Biochemist: The target is cytidylate kinase from Euryarchaeota: MGKGLVVTISGPPGSGKSTLAKLLSKRDCFKLISIGEIFREMARERGMSLEEFSERALRDLRIDEELDRKQKEIVESLRDKEENLVVDSRLGGWILEDADLKVYLHAPLEVRGRRVSERDGIPLEEAIERIRKRECMERERYMRAYGIDLEDIAPYDLIINSEKWEPEGLLKIIECALKFLKGGRSPC

The starting minibinder is: MTIEEKREKLRELKERIDKSDPVLQKLMQIFIKYPMPPGPFLEDALEDIFEENGKGDVFDELIDILYS

Modelled complex:
Amino acid sequence: MGKGLVVTISGPPGSGKSTLAKLLSKRDCFKLISIGEIFREMARERGMSLEEFSERALRDLRIDEELDRKQKEIVESLRDKEENLVVDSRLGGWILEDADLKVYLHAPLEVRGRRVSERDGIPLEEAIERIRKRECMERERYMRAYGIDLEDIAPYDLIINSEKWEPEGLLKIIECALKFLKGGRSPC
Amino acid sequence: MTIEEKREKLRELKERIDKSDPVLQKLMQIFIKYPMPPGPFLEDALEDIFEENGKGDVFDELIDILYS
């Protein structure tokens, strides 16, 4: 009796991680882990609306830590039942240490800058400056709160420039990686 | 950006959300009241919630404002 496969997909906004996670779920018999649904259930357990619980969680990092713990417990429980799981999570590669494949999707700064520039109607150079400021503040915050360096790619098994590939191509790369993992497990 | 400048941009962003979407409207009000970045797992949860409502790009803009 084997465990199900766990794939984590991480990356900055605009890297395509949600699209890839959904494709895996639809095409390769992976169950997409819904961290949002876990959070809704935590709110229900406390008799709170989603917005009331969100307000509390925003101001109390212990609830964020509990969400981390519940995510780990659910992933381990489902993989013990032989479910293949994809986790679309910024920190999934760090916290799900036993995941079978940890993927980081990146996009070049100029590409992400163009997306923000078009979205917000601002000059490209301003968009890039906003991204750099955000990333600096995120890095400091996550290091302070969790001891995790967001710029450290050491946890990841594959680092892919998502701009080089169409979504279907990314899916094929992941399928190939899963097929040839040591230990010989295959989804579906 | 000052806190009040963040609130102003968050109010503008909230006005661009469909007013018939009461969950996202209420979540935006919370961030106007407390314009601070969520912790990483709350961020992942809220991203899922916004994406389920077709508003992933709104969430990205929200987070950009909070980190400004």

Structural biologist: All structures, and all judgments of whether a swap strengthens, weakens or preserves binding, are computed rather than measured.

Biochemist: What do the binder swaps Lys26Leu, Ile30Met and Glu43Asp do?

Structural biologist: Predicted binding is essentially unchanged, so the start remains the running best. Leu26 gives up a salt bridge to target Glu51, and the shorter Asp43 loses target Arg90 and Tyr142. Met30 newly reaches target Ser54 and Leu58, perhaps compensating.

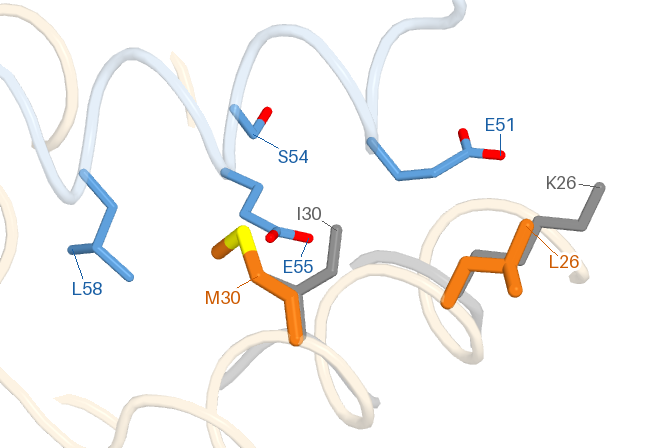
Ile30Met and Lys26Leu (old side chains gray, new orange) with target Glu51, Ser54, Glu55 and Leu58 (blue). The close-ups each come from a single predicted structure, whose polar contacts are dashed; the text goes by what most predictions agree on, which may be fewer bonds.

Biochemist: What about Pro37Gln with Ala45Leu?

Structural biologist: That scores far below the start. The binder shifts, position 37 loses its backbone hydrogen bond to target Arg141, and position 45 keeps target Phe39 but loses Ile35. Leucine may be too bulky there, though either swap could be responsible.

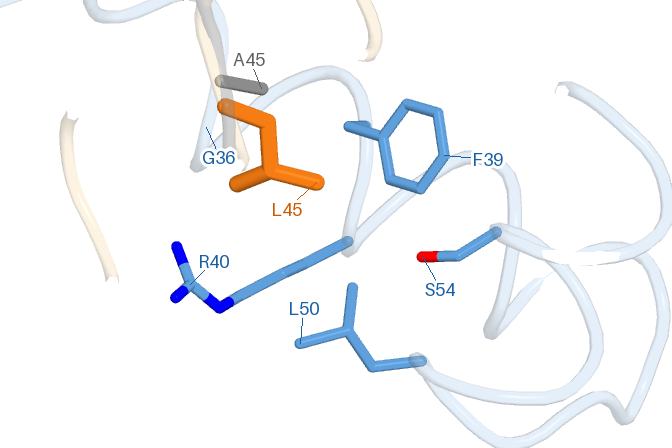
Ala45Leu near target Gly36, Phe39 and Leu50, with the old binder overlaid on the new pose.

Biochemist: And Lys26Ala, Pro37Tyr and Asp57Asn?

Structural biologist: Predicted binding is reduced. Tyr37 still touches target Arg141, but without the backbone hydrogen bond, which proline's rigidity may help position. Ala26 cannot form the salt bridge to target Glu51, while position 57 stays peripheral.

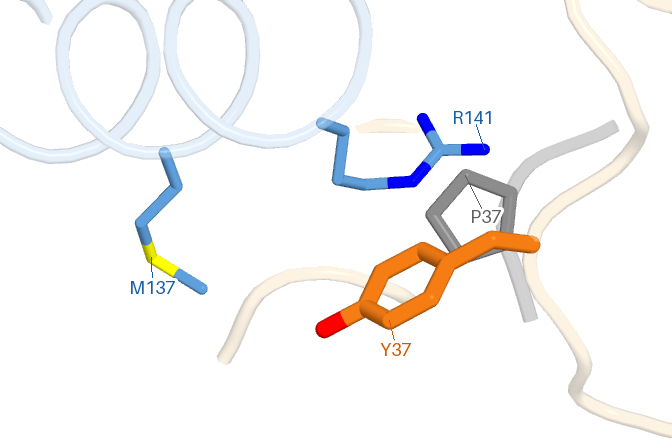
Pro37Tyr beside target Met137 and Arg141.

Biochemist: How do Ile30Val and Leu42Met fare?

Structural biologist: The modelled interface improves, making this the running best. Val30 keeps the same neighbors, target Glu51 and Glu55. Met42 retains target Phe39, Ala57 and Leu58 and adds Ser54. Its flexible, unbranched chain may fit this largely nonpolar patch better, but neither swap is tested alone.

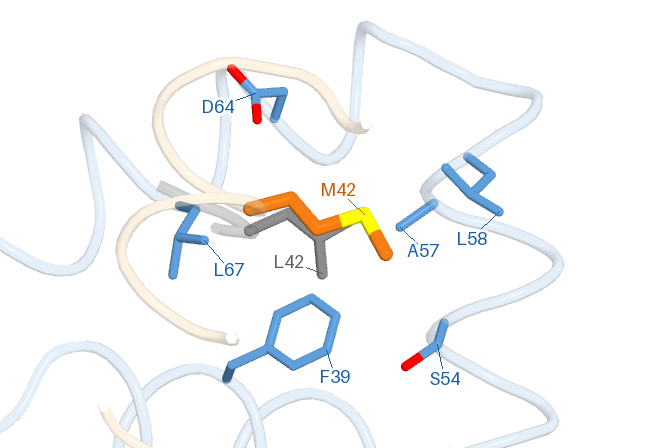
Leu42Met among target Phe39, Ser54, Ala57 and Leu58.

Biochemist: From there, what about Lys26Arg and Glu43Tyr?

Structural biologist: The calculation disfavors them. Arg26 preserves the salt bridge to target Glu51. Tyr43 abandons target Arg90 and Tyr142 to lie against Glu138, and binder Asp44 loses target Ser89, suggesting that the ring disturbs its surroundings.

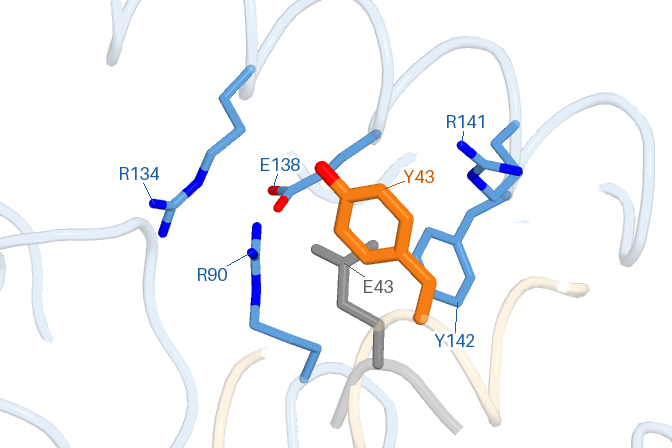
Glu43Tyr with target Arg90, Glu138 and Tyr142.

Biochemist: And Glu15Ala, Lys26Gly and Phe41Met?

Structural biologist: They score about level with the running best. Met41 occupies the same pocket as phenylalanine, lined by target Ile35, Leu67, Leu91, Ile95 and Tyr146, so an aromatic ring seems optional. Gly26 only grazes target Glu51, and position 15 lies outside the interface.

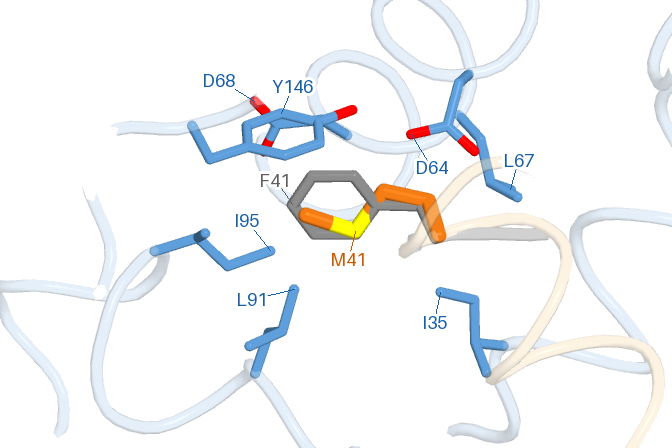
Phe41Met among target Ile35, Leu67, Leu91, Ile95 and Tyr146.

Biochemist: What happens with Leu27Ala, Met42Ile and Tyr67Gln?

Structural biologist: The modelled interface deteriorates sharply. Ala27 no longer reaches target Leu50, and the branched Ile42 trades target Ser54 and Leu58 for Ile63 and Asp64. Gln67 keeps tyrosine's partners, including the hydrogen bond to target Arg141, so altered nonpolar packing is the likelier cause.

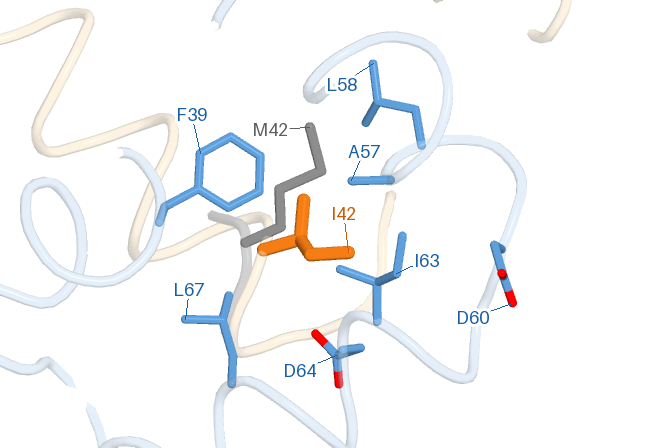
Met42Ile with target Phe39, Leu58, Ile63 and Asp64.

Biochemist: And Leu27Phe with Glu52Met?

Structural biologist: This trial scores below the running best. Phe27 keeps target Leu50 and adds Ser54, but Met52 forfeits a hydrogen bond to target Ser34 and a salt bridge to target Arg40. Those polar losses may outweigh the added packing.

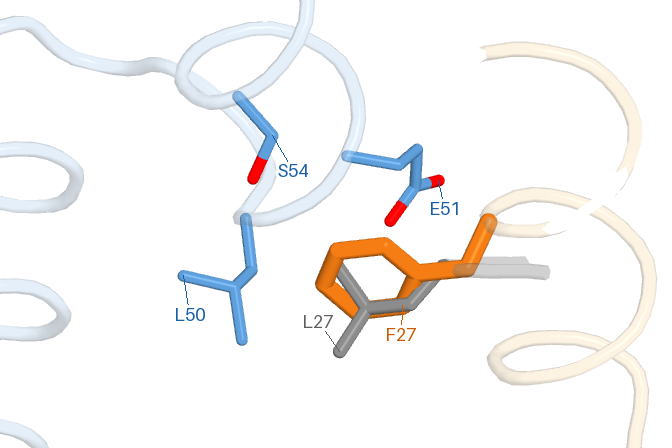
Leu27Phe beside target Leu50, Glu51 and Ser54.

Biochemist: What of Phe31Met, Gly39Pro and Phe41Met?

Structural biologist: Predicted binding holds steady. Both methionines keep the phenylalanines' contacts, with target Leu58 in the case of Met31. Pro39 rests against target Leu58, Leu61 and Asp64, where glycine made little contact, yet there is no net gain.

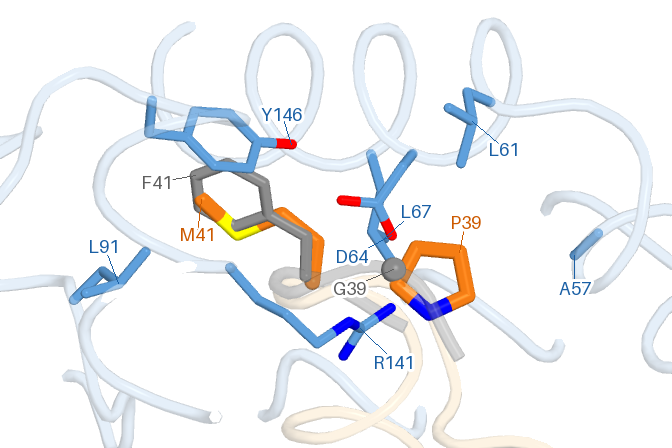
Phe41Met and Gly39Pro with target Leu61, Asp64, Leu67 and Tyr146.

Biochemist: And Val23Glu, Gly39Pro and Glu43Met?

Structural biologist: Predicted binding is improved, and all three enter the running best. Glu23 forms a salt bridge with target Arg40 and firmer contact with Leu50, while Pro39 meets target Asp64. Met43 sacrifices the bridge to target Arg90 but removes a negative charge beside target Glu138. Better charge matching may help, though no swap earns individual credit.

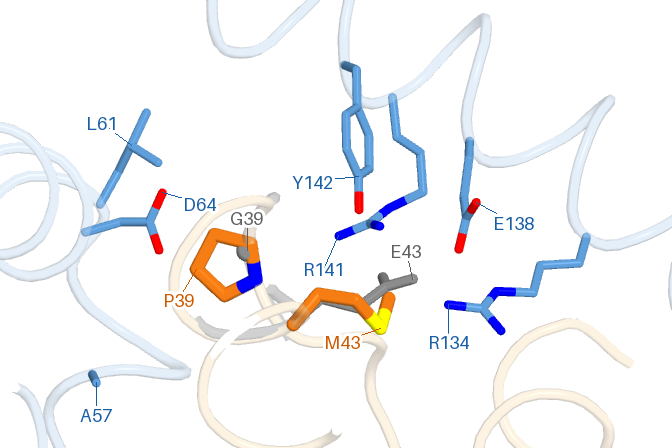
Glu43Met and Gly39Pro with target Asp64, Glu138, Arg141 and Tyr142.

Biochemist: What follows from Glu52Gln, Asn53Met and Glu61Gln?

Structural biologist: The calculation shows no clear preference. Gln52 exchanges the salt bridge to target Arg40 for a hydrogen bond to target Ser34, so a neutral polar group may suffice. Met53 stays marginal, and position 61 moves from target Arg130 to Arg119.

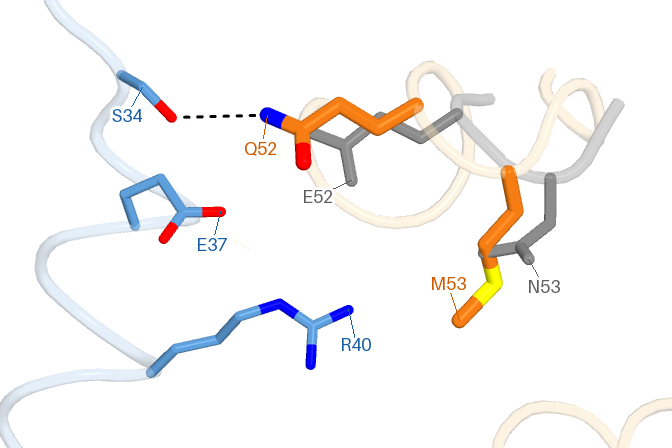
Glu52Gln and Asn53Met near target Ser34, Glu37 and Arg40.

Biochemist: How about Pro40Glu, Phe41His and Asp64Pro?

Structural biologist: Predicted binding is greatly reduced. The more polar His41 loses target Ile35, Leu91, Ile95 and Tyr146. Pro64 drops salt bridges to target Arg130 and Lys133 and may distort its own helix. A new bridge from Glu40 to target Arg141 does not rescue the combination.

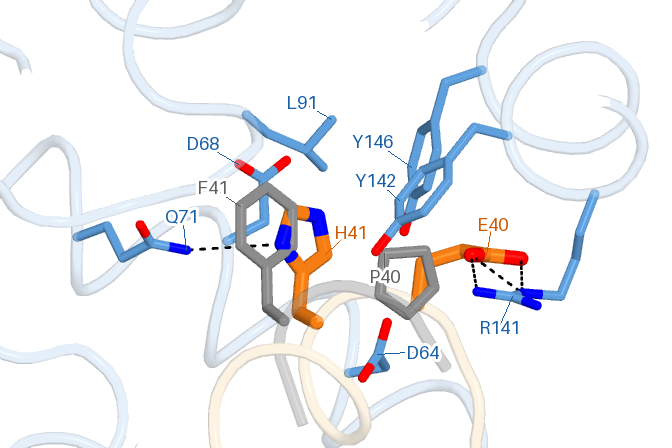
Phe41His and Pro40Glu with target Asp68, Leu91, Arg141 and Tyr146.

Biochemist: And Pro37Tyr, Asp44Ile and Asp48Leu?

Structural biologist: These are disfavored by the calculation. Ile44 and Leu48 add packing but erase the aspartates' hydrogen bonds to target Ser89, Ser34 and the Gly36 backbone, which probably prefer polar partners. Tyr37 again loses the backbone bond to target Arg141.

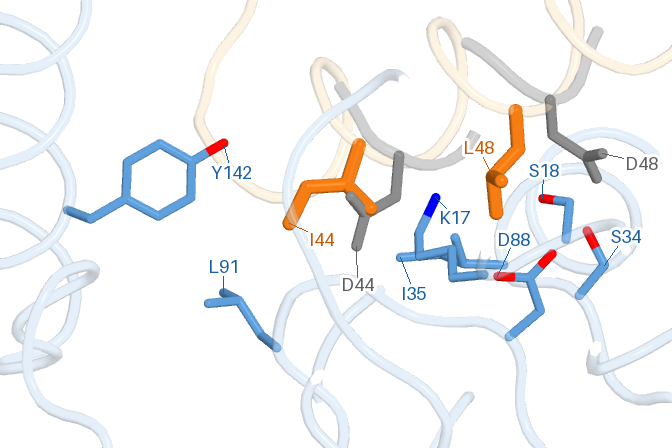
Asp48Leu and Asp44Ile among target Ser34, Ile35, Asp88 and Leu91.

Biochemist: What do Glu23Ile, Tyr34His and Tyr67Ala do?

Structural biologist: They leave predicted binding about the same. His34 keeps a hydrogen bond to target Glu55, but Ile23 loses the bridge to target Arg40, and Ala67 retains only target Lys133 and Met137. The contacts do not readily explain this tolerance.

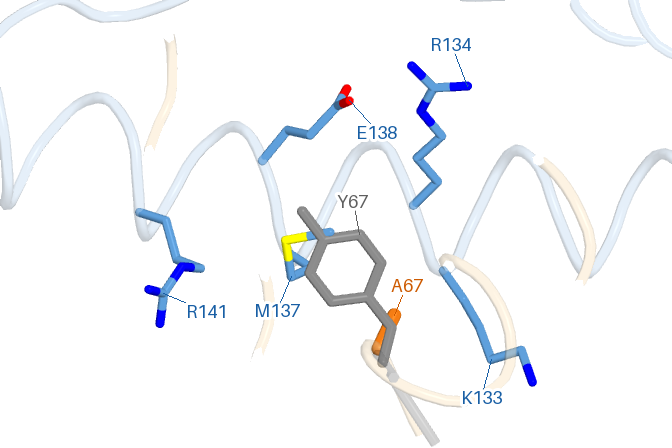
Tyr67Ala facing target Lys133, Arg134, Met137, Glu138 and Arg141.

Biochemist: And Glu23Gly with Tyr67Arg?

Structural biologist: That pair scores far below the running best. Gly23 loses target Arg40 and Leu50. Arg67 keeps the same partners as the tolerated alanine, so losing tyrosine's contacts seems an insufficient explanation. Repulsion from target Lys133, Arg134 and Arg141 is plausible, as is glycine loosening its helix.

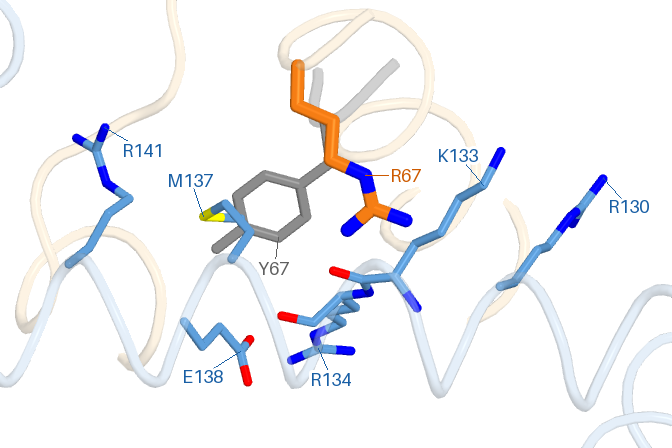
Tyr67Arg near target Lys133, Arg134, Met137 and Arg141.

Biochemist: What about Lys26Thr, Pro39Tyr and Asp64Glu?

Structural biologist: The result is roughly a tie with the running best. Thr26 still touches target Glu51, and Tyr39 spreads onto target Leu58, Leu61 and Arg141. Glu64 switches from target Arg130 and Lys133 to Arg119, close to the like charge of target Asp120. Gains and losses may cancel.

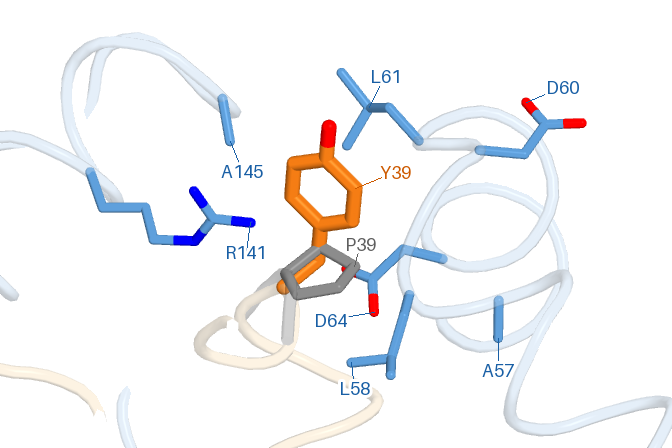
Pro39Tyr with target Leu58, Leu61, Asp64 and Arg141.

Biochemist: And Pro40Ile, Met42Arg and Ser68Tyr?

Structural biologist: The calculation strongly disfavors them. Arg42 leaves methionine's patch and pairs with target Asp68, probably because its charge suits that patch poorly. Ile40 loses target Tyr142, Ala145 and Tyr146, and Tyr68 loses a hydrogen bond to target Lys133, so blame may be shared.

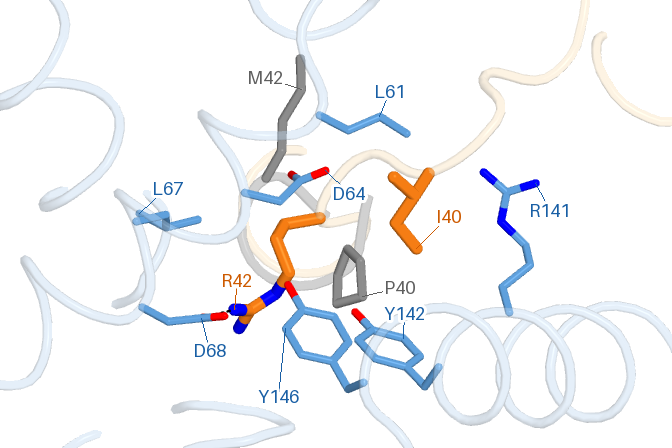
Met42Arg and Pro40Ile with target Asp64, Asp68, Tyr142 and Tyr146.

Biochemist: How do Phe31Val, Ile49Leu and Tyr67Asp fare?

Structural biologist: The modelled interface deteriorates. The smaller Val31 loses target Leu58, while Leu49 keeps isoleucine's contacts. Asp67 gains a salt bridge to target Arg141, but the backbones of binder Pro37 and Pro38 lose their hydrogen bonds to that arginine, possibly through competition.

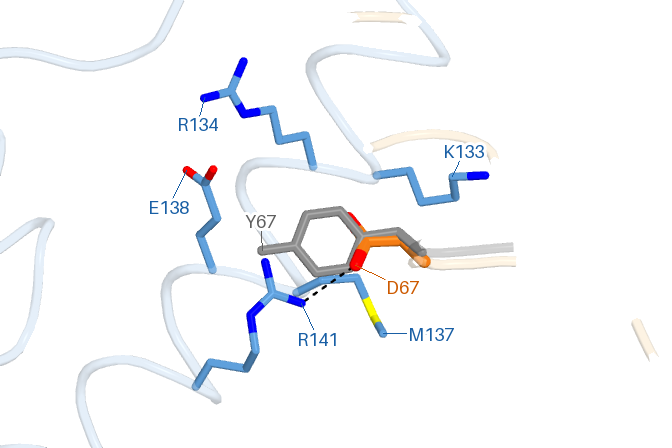
Tyr67Asp beside target Met137, Glu138 and Arg141.

Biochemist: Which design is best overall?

Structural biologist: The one carrying Val23Glu, Ile30Val, Gly39Pro, Leu42Met and Glu43Met, which scores above the start and has a confidently predicted interface: MTIEEKREKLRELKERIDKSDPELQKLMQVFIKYPMPPPPFMMDALEDIFEENGKGDVFDELIDILYS

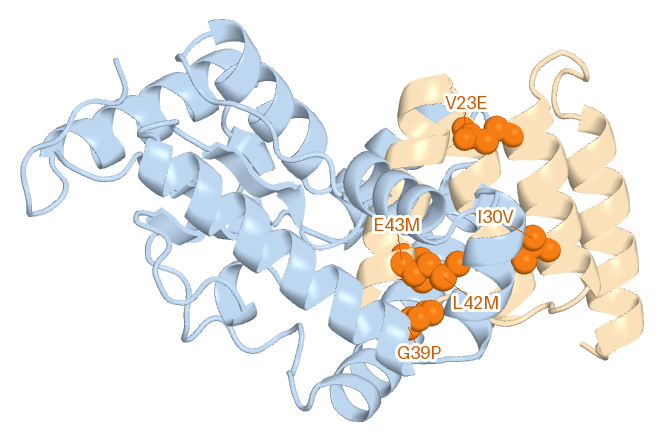
The final complex, with the target pale blue, the binder pale orange and side chains that differ from the start as orange spheres.

Biochemist: So what does this target want from a binder?

Structural biologist: Because the swaps come in groups, each preference is an inference. The predictions favor a nonpolar center on the binder: Pro40 against target Tyr142 and Tyr146, phenylalanine or methionine in the pocket at 41, methionine at 42 and a small residue at 45. Sizeable nonpolar side chains at 27 and 31 cover target Leu50 and Leu58.

Around that center, they favor binder Pro37 with its backbone bond to target Arg141, hydrogen-bonding aspartates at 44 and 48, a polar residue at 52 and an acid at 64. Binder positions 26 and 39 tolerate variety, and 43 needs no charge. They argue against polar or charged side chains at 41 and 42, tyrosine at 43, either charge at 67, and helix breakers at 23 and 64.